A minibinder against elongation factor Tu

This site on elongation factor Tu from Eubacteriales poses a mixed chemical problem. Methionines and aromatic rings lie among lysines, polar amides and backbone groups, so a partner must cover greasy surface while compensating any polar group it takes away from water.

The target sequence, possibly a single domain: MLEFVADIYLYEENGGAMKGDGWSGMMPQLNMDGKFVMSKILANKPLKKGEWHEVIIQLPYGDKFEYIKETIKEGYEFKLNFGGKILGIGRVKLM

The starting design, a helical minibinder of 83 residues: MSREELERKRRRLIRELREVAREAEAGNVTPELILELSNLYQRVGTLFGGDSPAIIRAYPRALNEATPETVSELARLLIEHLQ

Modelled complex:
Amino acid sequence: MLEFVADIYLYEENGGAMKGDGWSGMMPQLNMDGKFVMSKILANKPLKKGEWHEVIIQLPYGDKFEYIKETIKEGYEFKLNFGGKILGIGRVKLM
Amino acid sequence: MSREELERKRRRLIRELREVAREAEAGNVTPELILELSNLYQRVGTLFGGDSPAIIRAYPRALNEATPETVSELARLLIEHLQ
């Protein structure tokens, strides 16, 4: 498992399935330059859309792939997707 | 995108999902297979939607439990969705 701290922003525009704010334990796909990697987001409060949040992101299989470990570094910017829809953006803060 | 190109992508996705299901049913549930399924799930959703309650429920099970049964279930639900 690869785990890191990130800042994320969930878009207010709702073209997808998510009707409400984000939540701790949600499992979006981390869009890493067109590779969609399973993720889990951990937070201690609801993730209000339209605001930046500091969260913990876990990539359960992220440590199994060298290119993921080499890409996920402080300052790396990524998108969050679910079901073909873009949920938001993020940036790696701390490893 | 043309209708011909979209239909070609649909057929390709079905073939790739069948291969994932076959590999899972053979017991070859590897991190590579899980990553492939994750990418296929996104590609299906982008082009053809994927919001059915069954698919939404099956996705976290396939990726968290990572068993032949949970992986093949998601793959087969996605195939059914494409047909």
């Amino acid at each position: 498992m690869l785990e890191f701290v990130a800042d994320i922003y969930l878009y207010e525009e709702n073209g997808g399935a998510m009707k409400g704010d984000g939540w701790s334990g949600m499992m979006p796909q981390l869009n890493m330059d067109g590779k969609f990697v399973m993720s889990k987001i951990l937070a201690n409060k609801p993730l209000k859309k339209g605001e930046w949040h500091e969260v913990i992101i876990q990539l359960p299989y992220g440590d199994k792939f060298e290119y993921i470990k080499e890409t996920i570094k402080e300052g790396y910017e990524f998108k969050l997707n679910f079901g073909g829809k873009i949920l938001g953006i993020g940036r790696v803060k701390l490893m | 995108m043309s209708r011909e190109e979209l239909e070609r992508k649909r057929r390709r996705l079905i073939r790739e999902l069948r291969e994932v299901a076959r590999e899972a049913e053979a017991g070859n549930v590897t991190p590579e297979l899980i990553l492939e399924l994750s990418n296929l799930y996104q590609r299906v959703g982008t082009l053809f939607g994927g919001d059915s309650p069954a698919i939404i429920r099956a996705y976290p099970r396939a990726l968290n439990e990572a068993t032949p049964e949970t992986v093949s279930e998601l793959a087969r639900l996605l195939i059914e969705h494409l047909q």

All structures here are predictions, and every binding outcome is computed from them, not measured. Each mutant is made from the baseline, the best design so far, and compared with it.

N64D puts a negative charge on the binder's third helix, where asparagine rests against target M27. Predicted binding is improved, and the mutant becomes the baseline. Aspartate keeps that contact and forms a salt bridge with target K40, a plausible source of the gain. Elsewhere, binder N39 now packs against target F36.

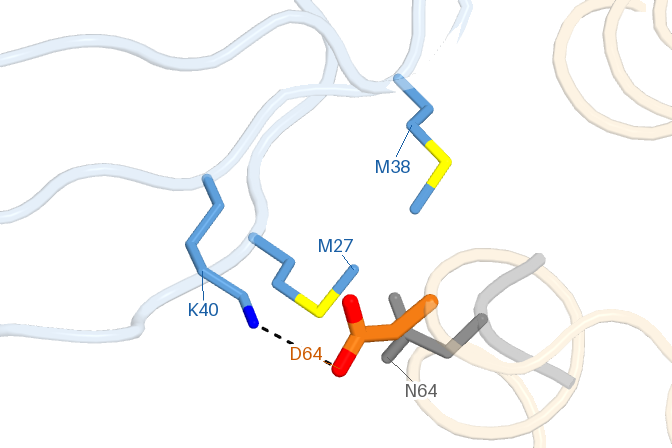
N64D, with the old side chain gray, the new one orange, and target M27, M38 and K40 blue. Each close-up shows one of several predicted models, with close polar atoms joined by dashes; the text goes by what most predictions agree on, which may be fewer bonds.

L35M replaces a leucine on the second helix that lies against target V37 and F65. The mutation is computed to be unfavorable and is dropped. Methionine reaches the same partners, but binder N39 loses its packing with target F36. Branched leucine may fill this space with less flexibility to give up.

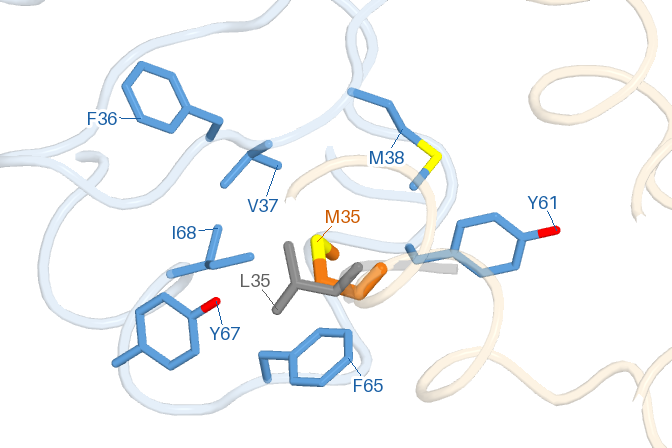
L35M among target F36, V37, Y61 and F65.

E32D shortens an acidic side chain on the second helix that leans on target F65. Predicted binding is reduced, so glutamate stays. Aspartate scarcely reaches the ring, and the salt bridge from binder D51 to target K85 disappears. With the charge unchanged, glutamate's extra methylene is probably what matters.

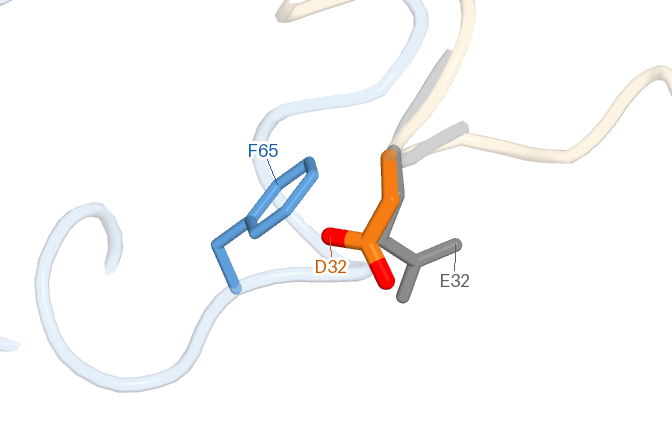
E32D beside target F65.

Q42H places a ring on the second helix, where glutamine contacts target F36 and G84 and hydrogen-bonds to the G84 backbone. It is predicted to be very harmful and is discarded. The mutant has no reliably modelled binding geometry, so its contacts are unknown. Histidine may be too rigid to put a polar group where glutamine does.

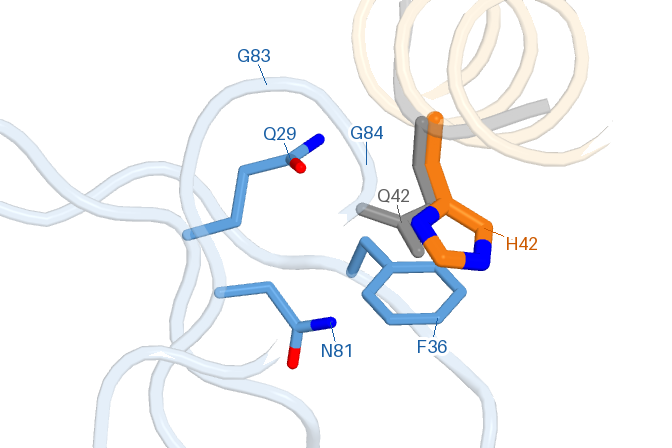
Q42H near target F36, N81, G83 and G84.

Y59I removes an aromatic ring from the third helix, where it touches target M27 and F82. This is expected to reduce affinity, and tyrosine is retained. Isoleucine holds on to M27 but not F82, and binder Y41 also leaves F82. New contacts, including binder I56 against that ring, apparently fail to make up for tyrosine's reach.

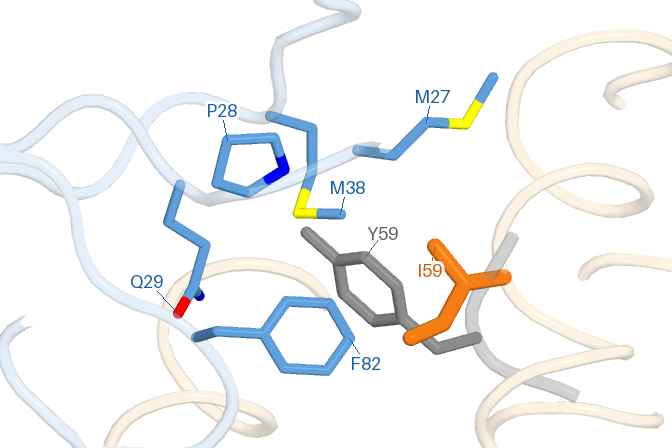
Y59I with target M27, M38 and F82.

Y41R exchanges a second-helix tyrosine, seated against target F82 and G83, for a flexible cation. The exchange is computed to be unfavorable, and the baseline stands. Arginine only grazes target Q29 and G83, which suggests that this patch is better covered by a broad ring.

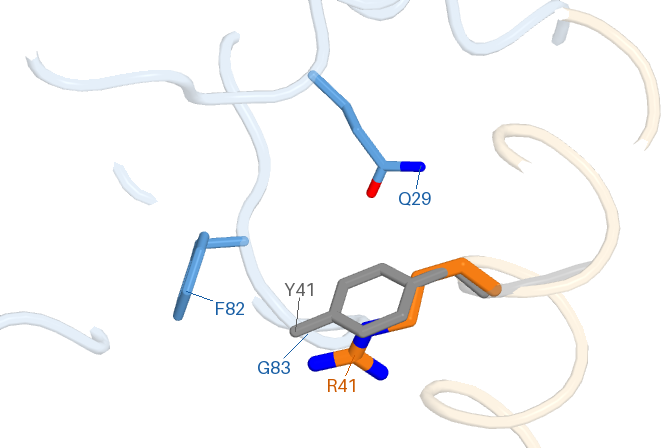
Y41R beside target Q29, F82 and G83.

A62I enlarges a third-helix residue that has no consistent contact with the target. The mutation is expected to enhance affinity and joins N64D in the baseline. Isoleucine meets target M38, and its backbone hydrogen-bonds to target Y61. Binder S38 and Y59 also close around that methionine, so better burial of it is a likely explanation.

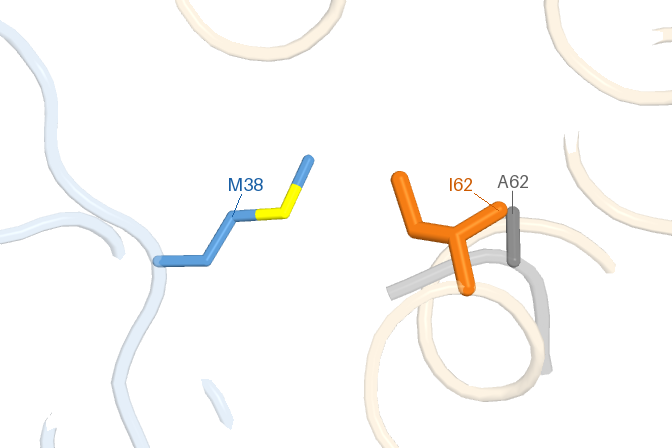
A62I next to target M38.

S38M alters a second-helix serine that touches target M38 and hydrogen-bonds to target Q29 and the backbone of target F36. Predicted binding is greatly reduced, and serine is kept. The new methionine preserves the packing and the bond from its own backbone to Q29, but the other hydrogen bonds vanish, and binder P31 and I34 lose some packing. A small hydroxyl seems to fit where a long nonpolar chain does not.

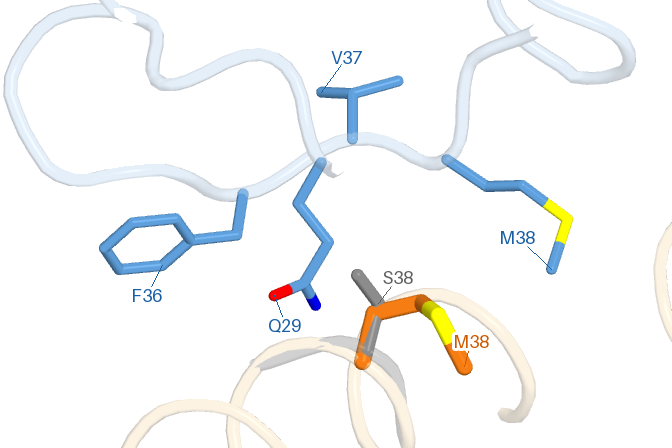
Binder mutation S38M among target Q29, F36, V37 and M38.

I62Q puts an amide in place of the isoleucine that contacts target M38 and bonds through its backbone to target Y61. It is computed to be strongly unfavorable and is not adopted. No dependable arrangement of the complex emerges. One possible cause is the cost of stripping water from an amide beside a methionine.

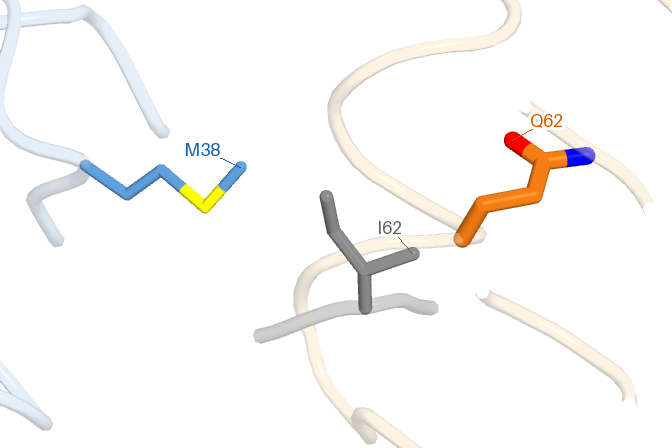
I62Q laid onto the earlier design's pose, with target M38.

Q42E adds charge while preserving the shape of the glutamine that touches target F36 and bonds to the backbone of target G84. Predicted binding is essentially unchanged, and glutamine remains. Glutamate keeps these contacts and adds hydrogen bonds to target N81 and the G83 backbone, while binder I62 loses its bond to target Y61. The cost of burying a charge may cancel the gains. Set beside histidine, this suggests that shape counts more than charge here.

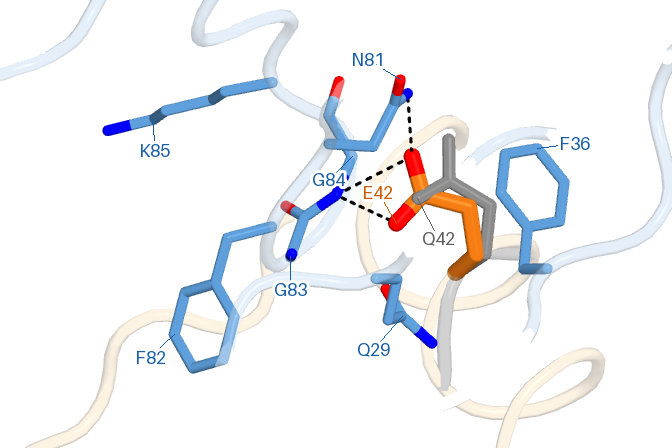
Q42E with target F36, N81, G83 and G84.

Y59T substitutes a small polar residue for the tyrosine, which now spans target M27, M38 and F82. The mutation is expected to reduce affinity sharply and is set aside. The binder can no longer be placed with confidence. Threonine offers even less nonpolar surface than isoleucine, consistent with a need for a large ring.

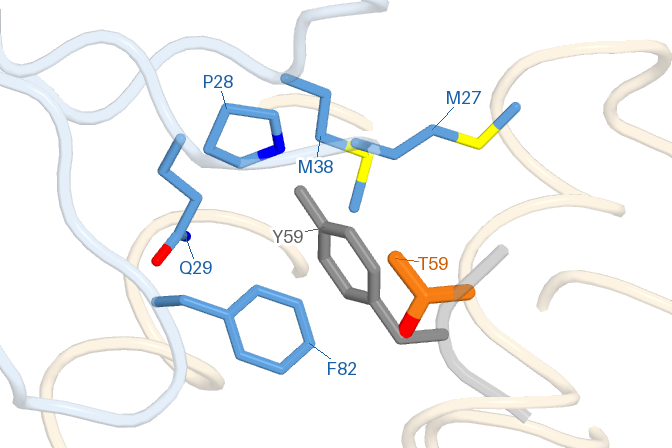
Y59T facing target M27, M38 and F82.

L63V trims a third-helix leucine that sits against target M27, M38 and P60. Predicted binding is greatly improved, making this the new baseline. Valine retains both methionines but gives up target P60, and binder I62 loses its backbone bond to target Y61. These contacts do not explain the gain, though a compact side chain might let the helix settle with less strain.

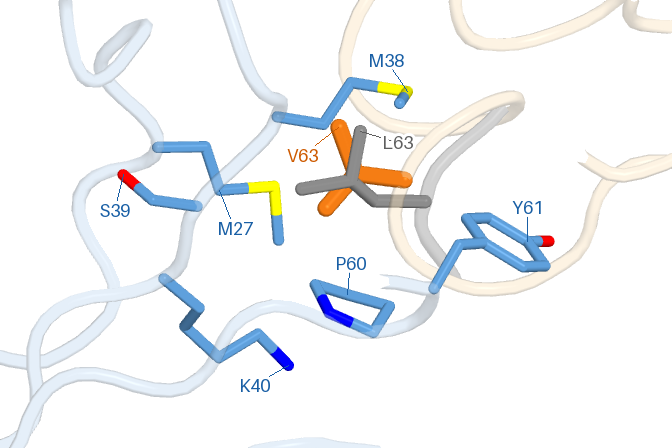
L63V amid target M27, M38, P60 and Y61.

D64N restores the original asparagine in place of the aspartate paired with target K40. The reversal is predicted to be harmless but offers no advantage, so aspartate stays. The salt bridge is gone, and asparagine only brushes target M27, K40, P60 and Y61, while binder I62 regains its bond to Y61. The earlier benefit of the charge seems to depend on the surrounding residues, which have since changed.

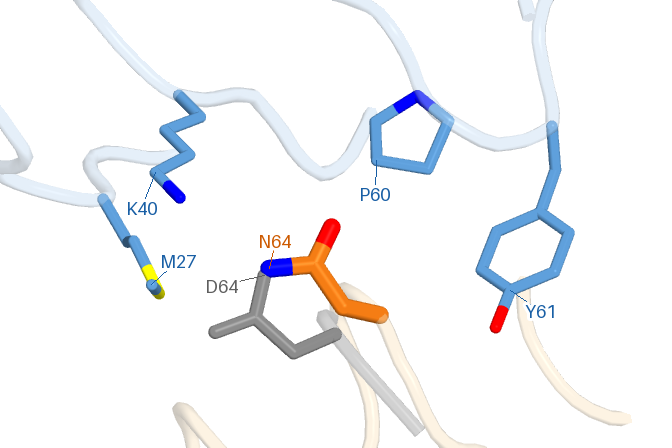
D64N near target M27, K40, P60 and Y61.

I62R introduces a long, charged side chain where isoleucine now makes only glancing contact with target M38 and Y61. It is predicted to be severely harmful, and the baseline is unaltered. As with glutamine, no trustworthy bound structure results. The position appears to disfavor polar side chains even when its direct contacts are light.

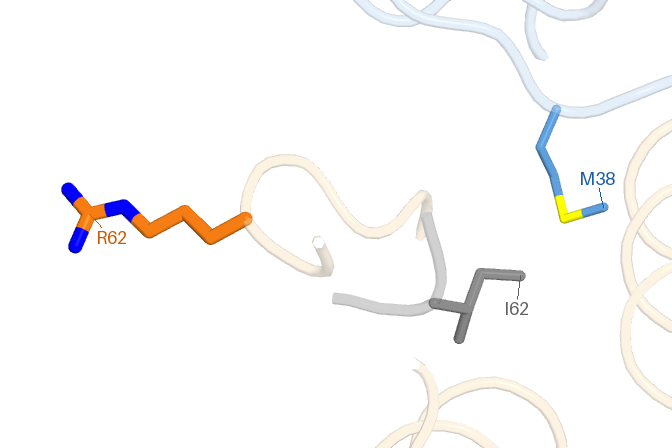
I62R superimposed on the earlier design's pose, beside target M38.

P60N replaces a proline in the binder's third helix that rests on target M27. The mutation is computed to be favorable and enters the baseline. Asparagine keeps the contact, while new hydrogen bonds link binder Y59 to the backbone of target P28, and the backbones of binder I62 and A66 to target Y61. Removing proline's constraint may let the helix position these neighbors better.

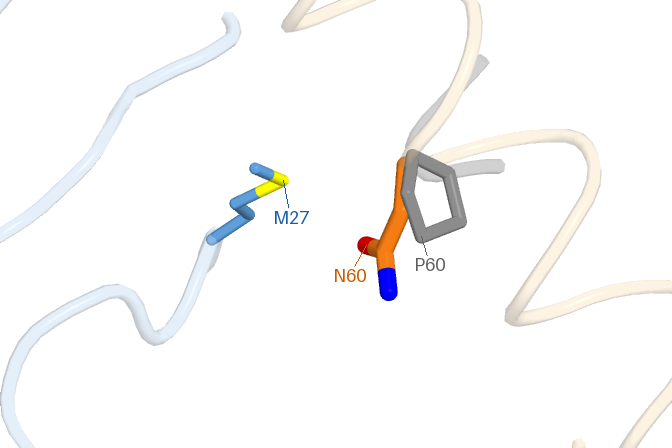
Binder mutation P60N beside target M27.

I62A returns to alanine where isoleucine once more packs against target M38 and bonds through its backbone to target Y61. Predicted binding is reduced, so isoleucine is kept. Alanine maintains the backbone bond but loses the methionine, and binder L35, Q42 and Y59 also shed contacts. This supports the inference that isoleucine contributes through its nonpolar bulk.

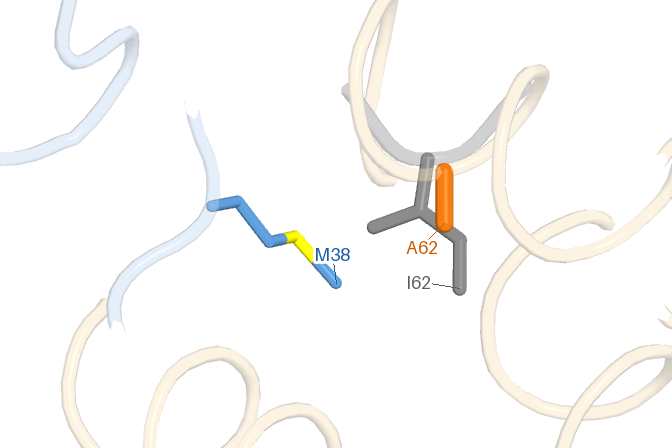
I62A next to target M38.

The best design overall is the P60N mutant, which also carries A62I, L63V and N64D. Its interface is modelled with confidence, and its predicted binding is greatly improved over the start.

Its sequence: MSREELERKRRRLIRELREVAREAEAGNVTPELILELSNLYQRVGTLFGGDSPAIIRAYNRIVDEATPETVSELARLLIEHLQ

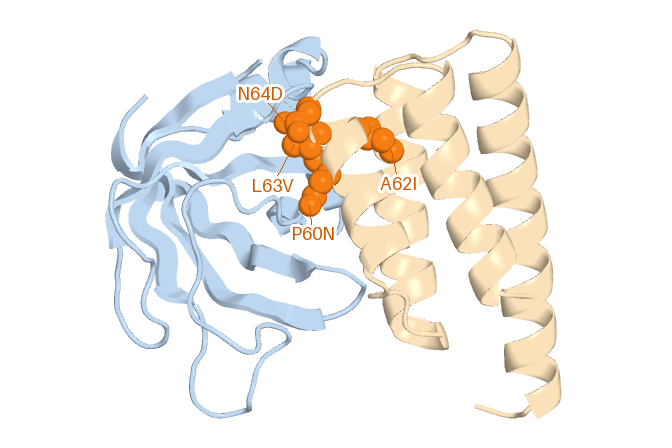
The final complex, with the target pale blue, the binder pale orange and side chains that differ from the start as orange spheres.

The predictions favor a binder that engages this target with two helices. On the binder's second helix, they favor a small hydrogen-bonding serine at 38 facing target Q29 and F36, and glutamine or glutamate at 42 reaching the backbone of target G84. Binder E32 and L35 cover target F65, while aromatic Y41 covers target F82 and G83. On the third helix, the preferred arrangement surrounds target M27 and M38 with a tyrosine at 59, nonpolar isoleucine at 62 and compact valine at 63, with asparagine in place of proline at 60. An aspartate at 64 can pair with target K40 but appears dispensable once its neighbors are isoleucine and valine.

The changes most worth avoiding, by these predictions, are nonpolar bulk at 38, histidine at 42, a small polar residue at 59, and long polar or charged side chains at 62. Fit appears to count for more than added contacts, since extra hydrogen bonds at 42 bring no predicted benefit, whereas a smaller side chain at 63 brings a large one.